The starting design is an 81-residue minibinder that lays its second and third helices against a YopX domain-containing protein from Campylobacter fetus, shown here as what may be a single domain. All structures and binding effects described are computed predictions, and none is a laboratory measurement.

Target sequence: MITKEMINVMEAFERGEEVQWVNAKEFNEDDKTPWRDTKIPAWDWDMNMYRIKPTGRPKLEPKFKVGDKIINKDYCEGEAITTHFIREINETIGDMYYFYGNGRAFIDQTDRYCININDCLWYFEYCDTAGVWRISTTRHKIEQFFGKSSTPIYELGARLPKE

Starting binder sequence: GYDLEKSMKKLEEVEKAVYDPNFEITQENLDKVFNVLRELVKQYRLVRKSGDKSEEAKKFMRLLRKVIVRAEELYEIMQSQ

Predicted complex (target, then binder):
Amino acid sequence: MITKEMINVMEAFERGEEVQWVNAKEFNEDDKTPWRDTKIPAWDWDMNMYRIKPTGRPKLEPKFKVGDKIINKDYCEGEAITTHFIREINETIGDMYYFYGNGRAFIDQTDRYCININDCLWYFEYCDTAGVWRISTTRHKIEQFFGKSSTPIYELGARLPKE
Amino acid sequence: GYDLEKSMKKLEEVEKAVYDPNFEITQENLDKVFNVLRELVKQYRLVRKSGDKSEEAKKFMRLLRKVIVRAEELYEIMQSQ
Repeated sequence: MITKEMINVMEAFERGEEVQWVNAKEFNEDDKTPWRDTKIPAWDWDMNMYRIKPTGRPKLEPKFKVGDKIINKDYCEGEAITTHFIREINETIGDMYYFYGNGRAFIDQTDRYCININDCLWYFEYCDTAGVWRISTTRHKIEQFFGKSSTPIYELGARLPKE
Repeated sequence: GYDLEKSMKKLEEVEKAVYDPNFEITQENLDKVFNVLRELVKQYRLVRKSGDKSEEAKKFMRLLRKVIVRAEELYEIMQSQ
């Protein structure tokens, strides 16, 4: 199925950003991938990979590290279709993050559209010391409520930190 | 089921209360606010489960998120007293 990251690439193209494609069988982590420019992408995600064309500037350090759990920022804005799309980075090779569960994504696009879940301001449901169920924000870290039941309300998404 | 119109009206009542400068910041009043907000979250979970993507559902979610943050601000003020 089409992921939010795939949608982000297609939306970037509609905004006028340049896109490149490659047959998925030709993709190579060691930077030998023969990316091709296109002005009329077919969006055949079964056969091809697509990326936003790099600007030609040197690649910055990856924003995320192995072991980080990340989500698309749209969940933080409450506009994402689902809050279950939390992915954990297993490996970083070439210009790709690889996730547990056989997912992968380009570093540049991931750094642009994703945030570490530890930086998200979740909404929580928890039981206080008096036994009363309450709602709280991520300003109340789970560690500060150690020994209390607390559950993110994924249906509400998260809020982005300022800046 | 769920009743989005009724839930939205109740949420607007809570919004008006927690943004009223005369809102009395007490444990009793905030417990009432959080009890209502918890019930509204239950309603929103049903809205999400049904797949309702209407503009009304989006407005409800955005207002609910806003009011929850405000209610917690008031709770923190109470706890600092």

On binder helix 2, F34, R38 and V41 rest on a target patch formed by W133, I135 and I153, while Y44, R45 and R48 gather around target E155. On helix 3, L64, R65, I68 and V69 cover target Y123, L156 and their neighbours, and E72 and Y75 meet the target stretch from R134 to T137. Each variant is made from, and compared with, the best design so far, called the incumbent.

Y44R probably leaves the binder holding the target less tightly. In helix 2, Y44 packs against target E155 and L156, but the variant has no reliable placement on the target. Although arginine could in principle pair with E155, the result suggests that a flat aromatic ring suits this partly nonpolar surface better.

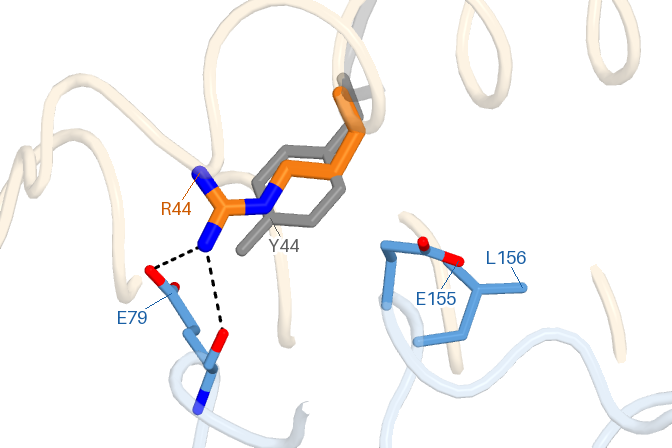
Y44R beside target E79, E155 and L156, with the old side chain gray, the new one orange and target residues blue, as in all close-ups. Throughout, dashed lines are the polar contacts of just the one model drawn; some don't hold up in repeat predictions, and the text doesn't count them.

For R65A, the predicted consequence for complex formation is a large loss. From helix 3, R65 hydrogen-bonds to the backbone of target C76, L156 and A158, packs against Y123 and L156, and bonds to Y123 through its own backbone. The alanine variant yields no trustworthy complex, plausibly because a methyl group supplies neither the reach nor the hydrogen-bond donors.

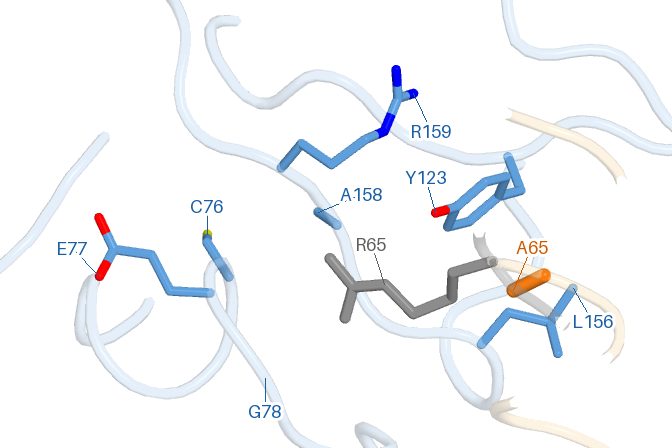
R65A with target C76, Y123, L156 and A158.

The variant combining R38F and E72Y shows greatly reduced predicted binding. In the incumbent, R38 of helix 2 lies against target W133, and E72 of helix 3 hydrogen-bonds to S136 and T137. Both give way to aromatic rings and the binding mode becomes uncertain, so the loss cannot be assigned to either edit.

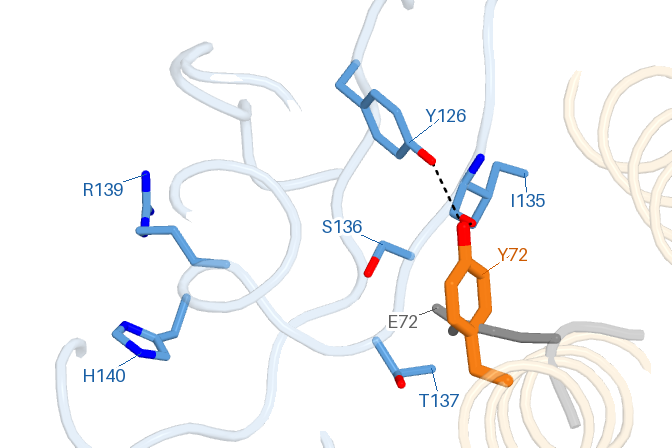
E72Y near target I135, S136 and T137.

With R65L, the expected affinity goes down. Leucine could preserve some of the arginine's nonpolar contact with target Y123 and L156, but its side chain cannot donate hydrogen bonds to the target backbone. No dependable pose emerges, which suggests that hydrophobic packing alone is insufficient here.

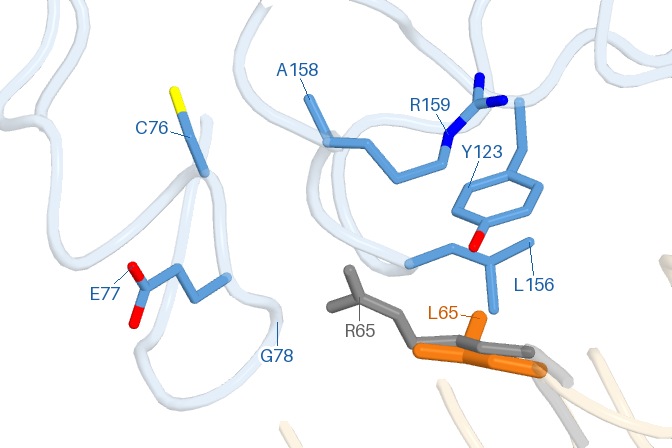
R65L among target C76, Y123, L156 and A158.

M61V probably leaves binding about as tight as before. M61, in helix 3, only grazes target G78, E155 and L156, and valine grazes just L156. Binder Y44 loses its packing on L156, and R65 its hydrogen bonds to C76 and Y123, so these particular contacts appear dispensable. The incumbent keeps methionine.

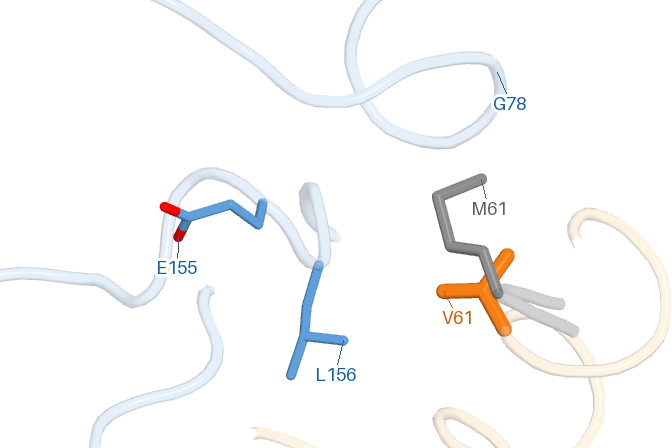
M61V near target G78, E155 and L156.

The computed effect of R65Y on complex formation is a large loss. Tyrosine offers a ring and a hydroxyl, but the variant cannot be placed with confidence. A rigid ring seems a poor substitute for a flexible chain that passes target Y123 and L156 and ends in several hydrogen-bond donors.

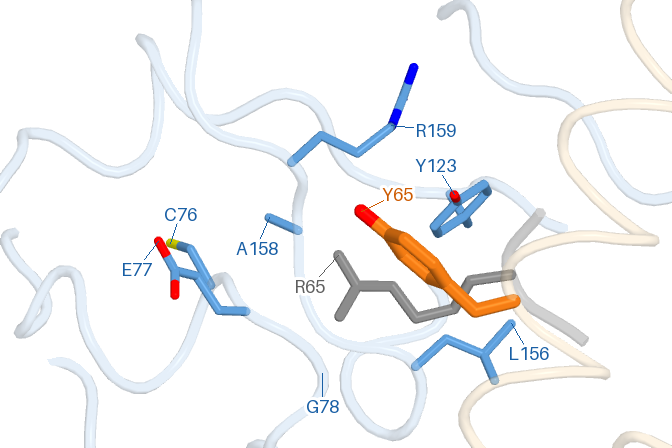
R65Y with target Y123, L156 and A158.

The K53L variant shows essentially unchanged predicted binding. Position 53 lies in a binder loop, where neither lysine nor leucine makes lasting contact with the target. The backbone hydrogen bond from binder R65 to target Y123 disappears, again at no evident cost, and the edit is not kept.

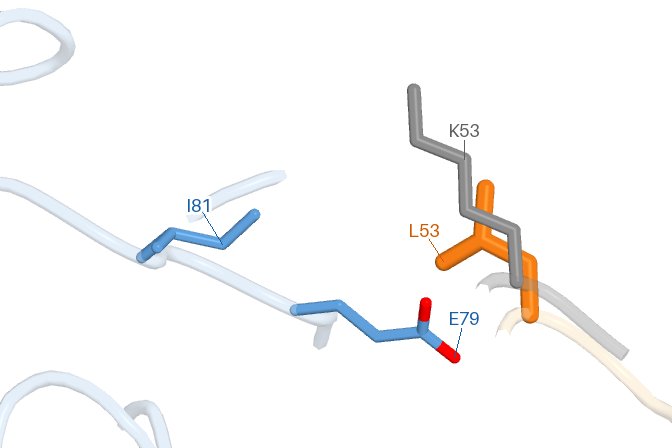
K53L with target E79 and I81.

With R38N and E72F together, predicted affinity falls steeply. Asparagine shortens the side chain that lay on target W133, and phenylalanine removes the carboxylate facing S136 and T137. No credible pose results. Both paired variants so far put a ring at position 72, which casts suspicion on bulk there, but both also remove R38.

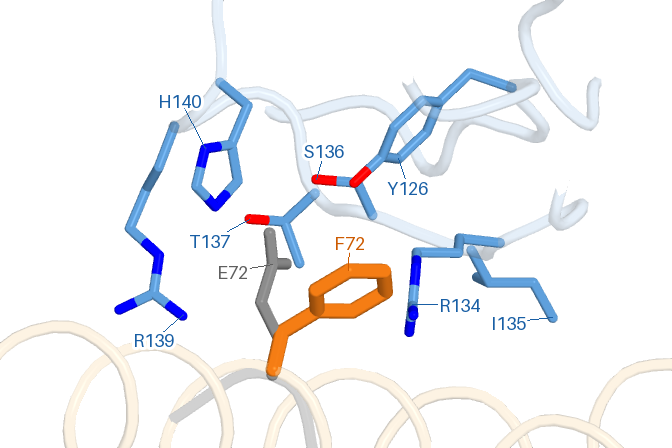
E72F near target S136 and T137, with the variant superimposed on the incumbent's pose.

K53F probably makes little difference to how tightly the binder holds. Unlike lysine, the ring brushes target A80, while binder R65 loses its hydrogen bonds to C76, Y123 and A158. This loop position appears too peripheral for a hydrophobic side chain to help, and lysine stays.

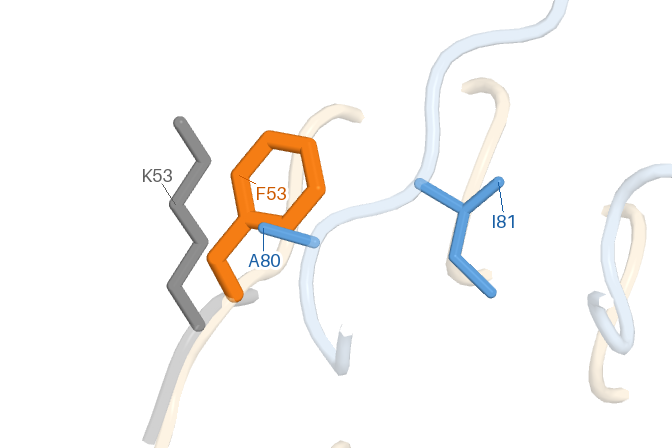
K53F beside target A80 and I81.

For the pair L37K and I68M, the modelled consequence is a large loss of binding. L37 in helix 2 lies at the fringe of target I135, and I68 in helix 3 packs against both I135 and Y123. The variant has no well-defined pose. A charge beside this nonpolar patch could be responsible, as could a more flexible side chain upon it.

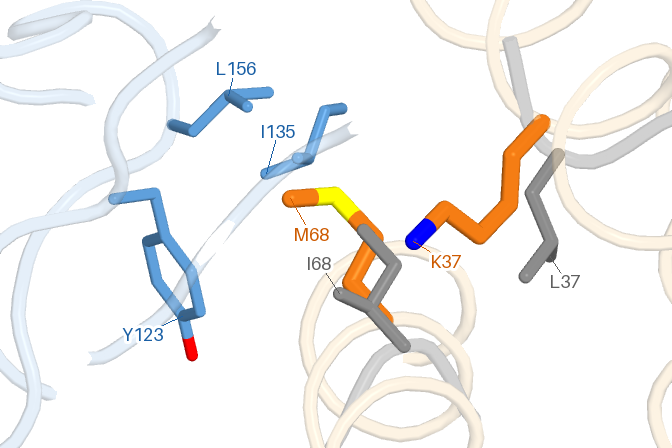
L37K and I68M around target Y123, I135 and L156.

The L37I variant shows about the same predicted binding. Isoleucine turns a glancing contact with target I135 into proper packing, and binder M61 comes to rest on A80. The added contact brings no clear benefit, so the incumbent retains leucine.

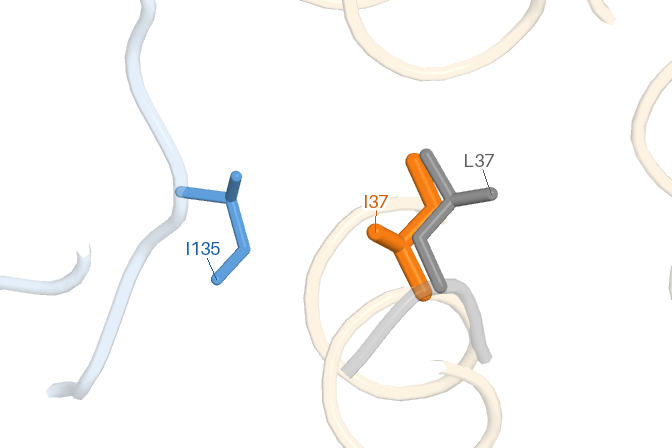
L37I next to target I135.

With R48V, the expected affinity goes up. In helix 2, R48 packs against target E155 without forming a salt bridge, whereas valine packs against both E155 and A80. A compact nonpolar group probably fits this spot better than a long charged one. The gain comes even though binder R65 loses its hydrogen bonds to C76 and Y123, and V69 its contact with R159. This variant becomes the incumbent.

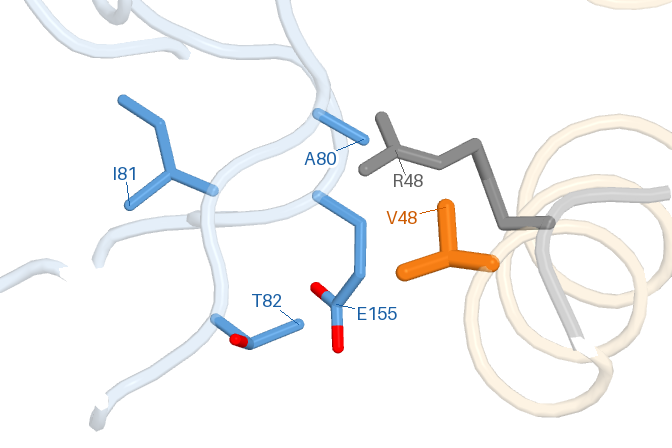
R48V with target A80, I81, T82 and E155.

F34Y together with R65D probably leaves the binder holding far less tightly. In the incumbent, F34 of helix 2 now only skims target I135, while R65 still hydrogen-bonds to the backbone of L156 and A158. The variant's placement is unresolved. Aspartate is short and ill-suited to backbone carbonyls, making it the likelier cause given the other edits at 65, although F34Y is not tested alone.

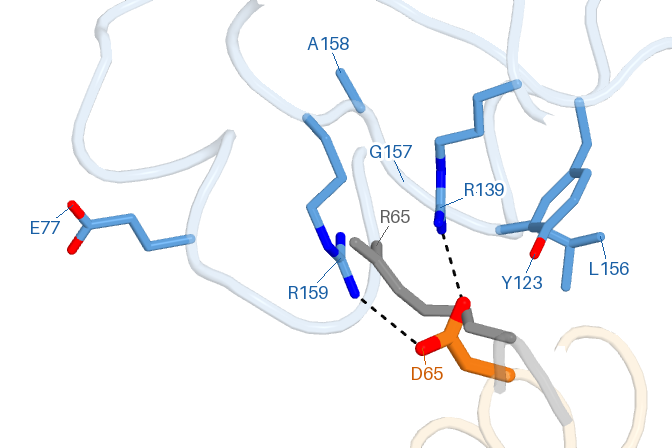
R65D near target Y123, L156, G157 and A158.

The predicted consequence of E72R for complex formation is a large loss. Glutamate packs against and hydrogen-bonds to target S136 and T137, including the T137 backbone, and with arginine no convincing complex forms. The site may lack room for the longer side chain, or may need a hydrogen-bond acceptor.

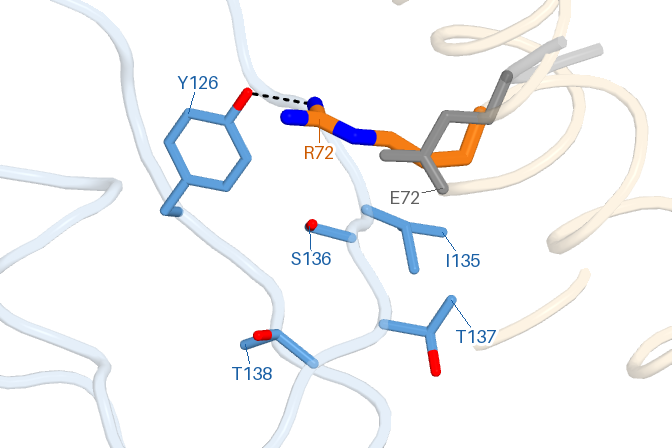
E72R beside target S136, T137 and T138.

The R45H variant shows sharply reduced binding in the prediction. R45, in helix 2, forms salt bridges with both E125 and E155 of the target. Histidine is shorter and mostly neutral, so it is unlikely to span the two carboxylates, and the variant has no reliable pose.

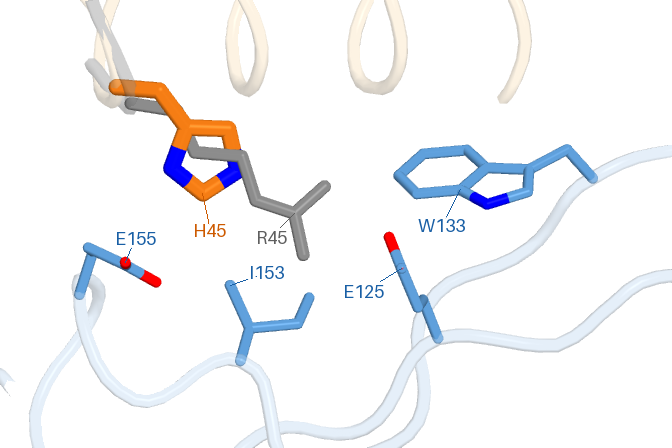
R45H with target E125, W133, I153 and E155.

With F34N and V69E together, predicted affinity rises. Where F34 only skimmed target I135, N34 hydrogen-bonds to the backbone of W133 and I135 and packs against R134, as suits an amide beside an exposed strand. In helix 3, E69 keeps valine's packing on target Y123 and adds a hydrogen bond to it and contact with T137. Binder R38 gains packing on I135, while R65 loses its bond to A158. Either edit or both may explain the gain, and both are carried forward.

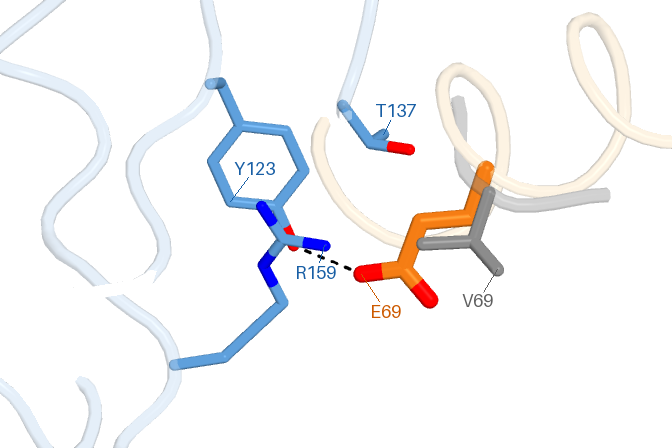
V69E with target Y123, T137 and R159.

E72T probably leaves the binder holding the target more tightly. Threonine gives up glutamate's other contacts with target S136 and T137 but keeps the hydrogen bond to the T137 backbone. Binder V41 now packs against I135, and E76 hydrogen-bonds to T138. A small polar residue may let the helix settle more snugly, consistent with the losses in the variants carrying arginine or a ring here. The edit joins the incumbent.

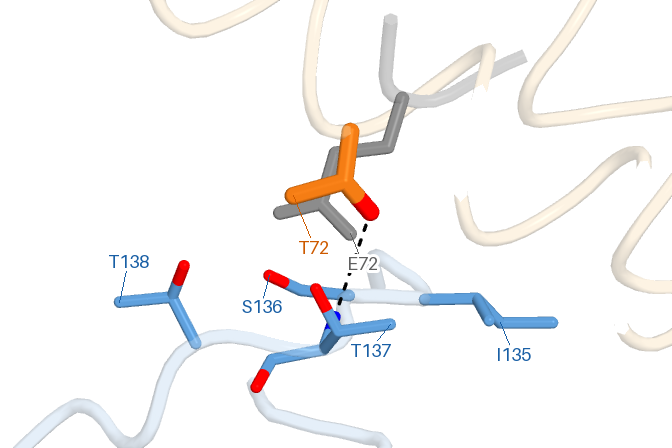
E72T beside target I135, S136, T137 and T138.

For R65N, the computed consequence is a large loss of binding. Asparagine retains both of the arginine's remaining contacts, the packing on target Y123 and the hydrogen bond to the L156 backbone, so the contacts do not explain the result. Arginine's length or positive charge may matter, and it stays.

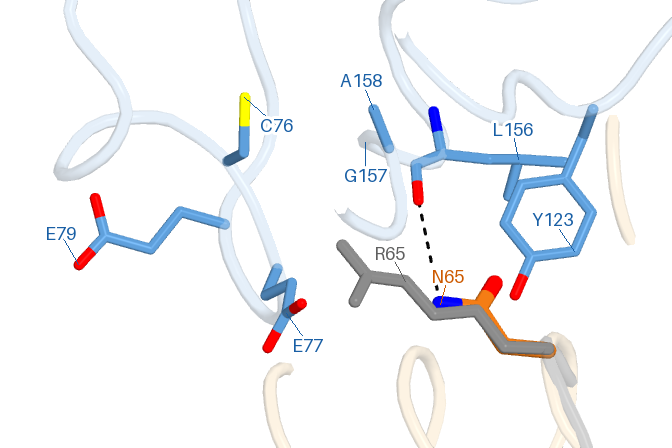
R65N among target Y123, L156, G157 and A158.

The best design overall carries F34N, R48V, V69E and E72T, and is predicted to bind far better than the start. Its confidently modelled interface also includes salt bridges from binder D31 to target R134 and from binder E69 to target R159.

Final binder sequence: GYDLEKSMKKLEEVEKAVYDPNFEITQENLDKVNNVLRELVKQYRLVVKSGDKSEEAKKFMRLLRKVIERATELYEIMQSQ

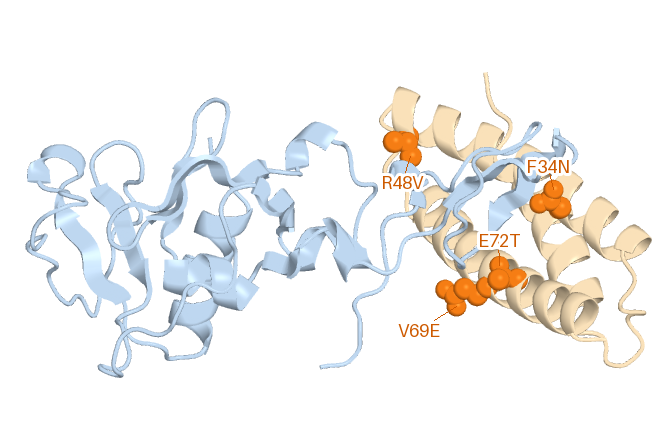
The final complex, with the target pale blue, the binder pale orange and the side chains that differ from the start as orange spheres.

Against this target, the predictions favor a nonpolar centre surrounded by well-placed polar groups. Binder V41, L64 and I68 cover target I135, I153, L156 and Y123, though none of the three is edited alone. Arginine is favored at 45, bridging target E125 and E155, and at 65, reaching the backbone around L156. Tyrosine is preferred to arginine at 44, and a compact hydrophobic residue suits 48, beside target A80. Position 72 favors a small hydroxyl-bearing side chain that bonds to the T137 backbone. An amide at 34, facing the W133 to I135 backbone, and a carboxylate at 69, near Y123 and R159, are supported as a pair.

The predictions argue against replacing R45 or R65, placing arginine at 72, or combining L37K with I68M. Aromatic rings at 72 are also suspect, though seen only alongside edits to R38. The hydrophobic swaps L37I, K53L, K53F and M61V offer no clear predicted gain.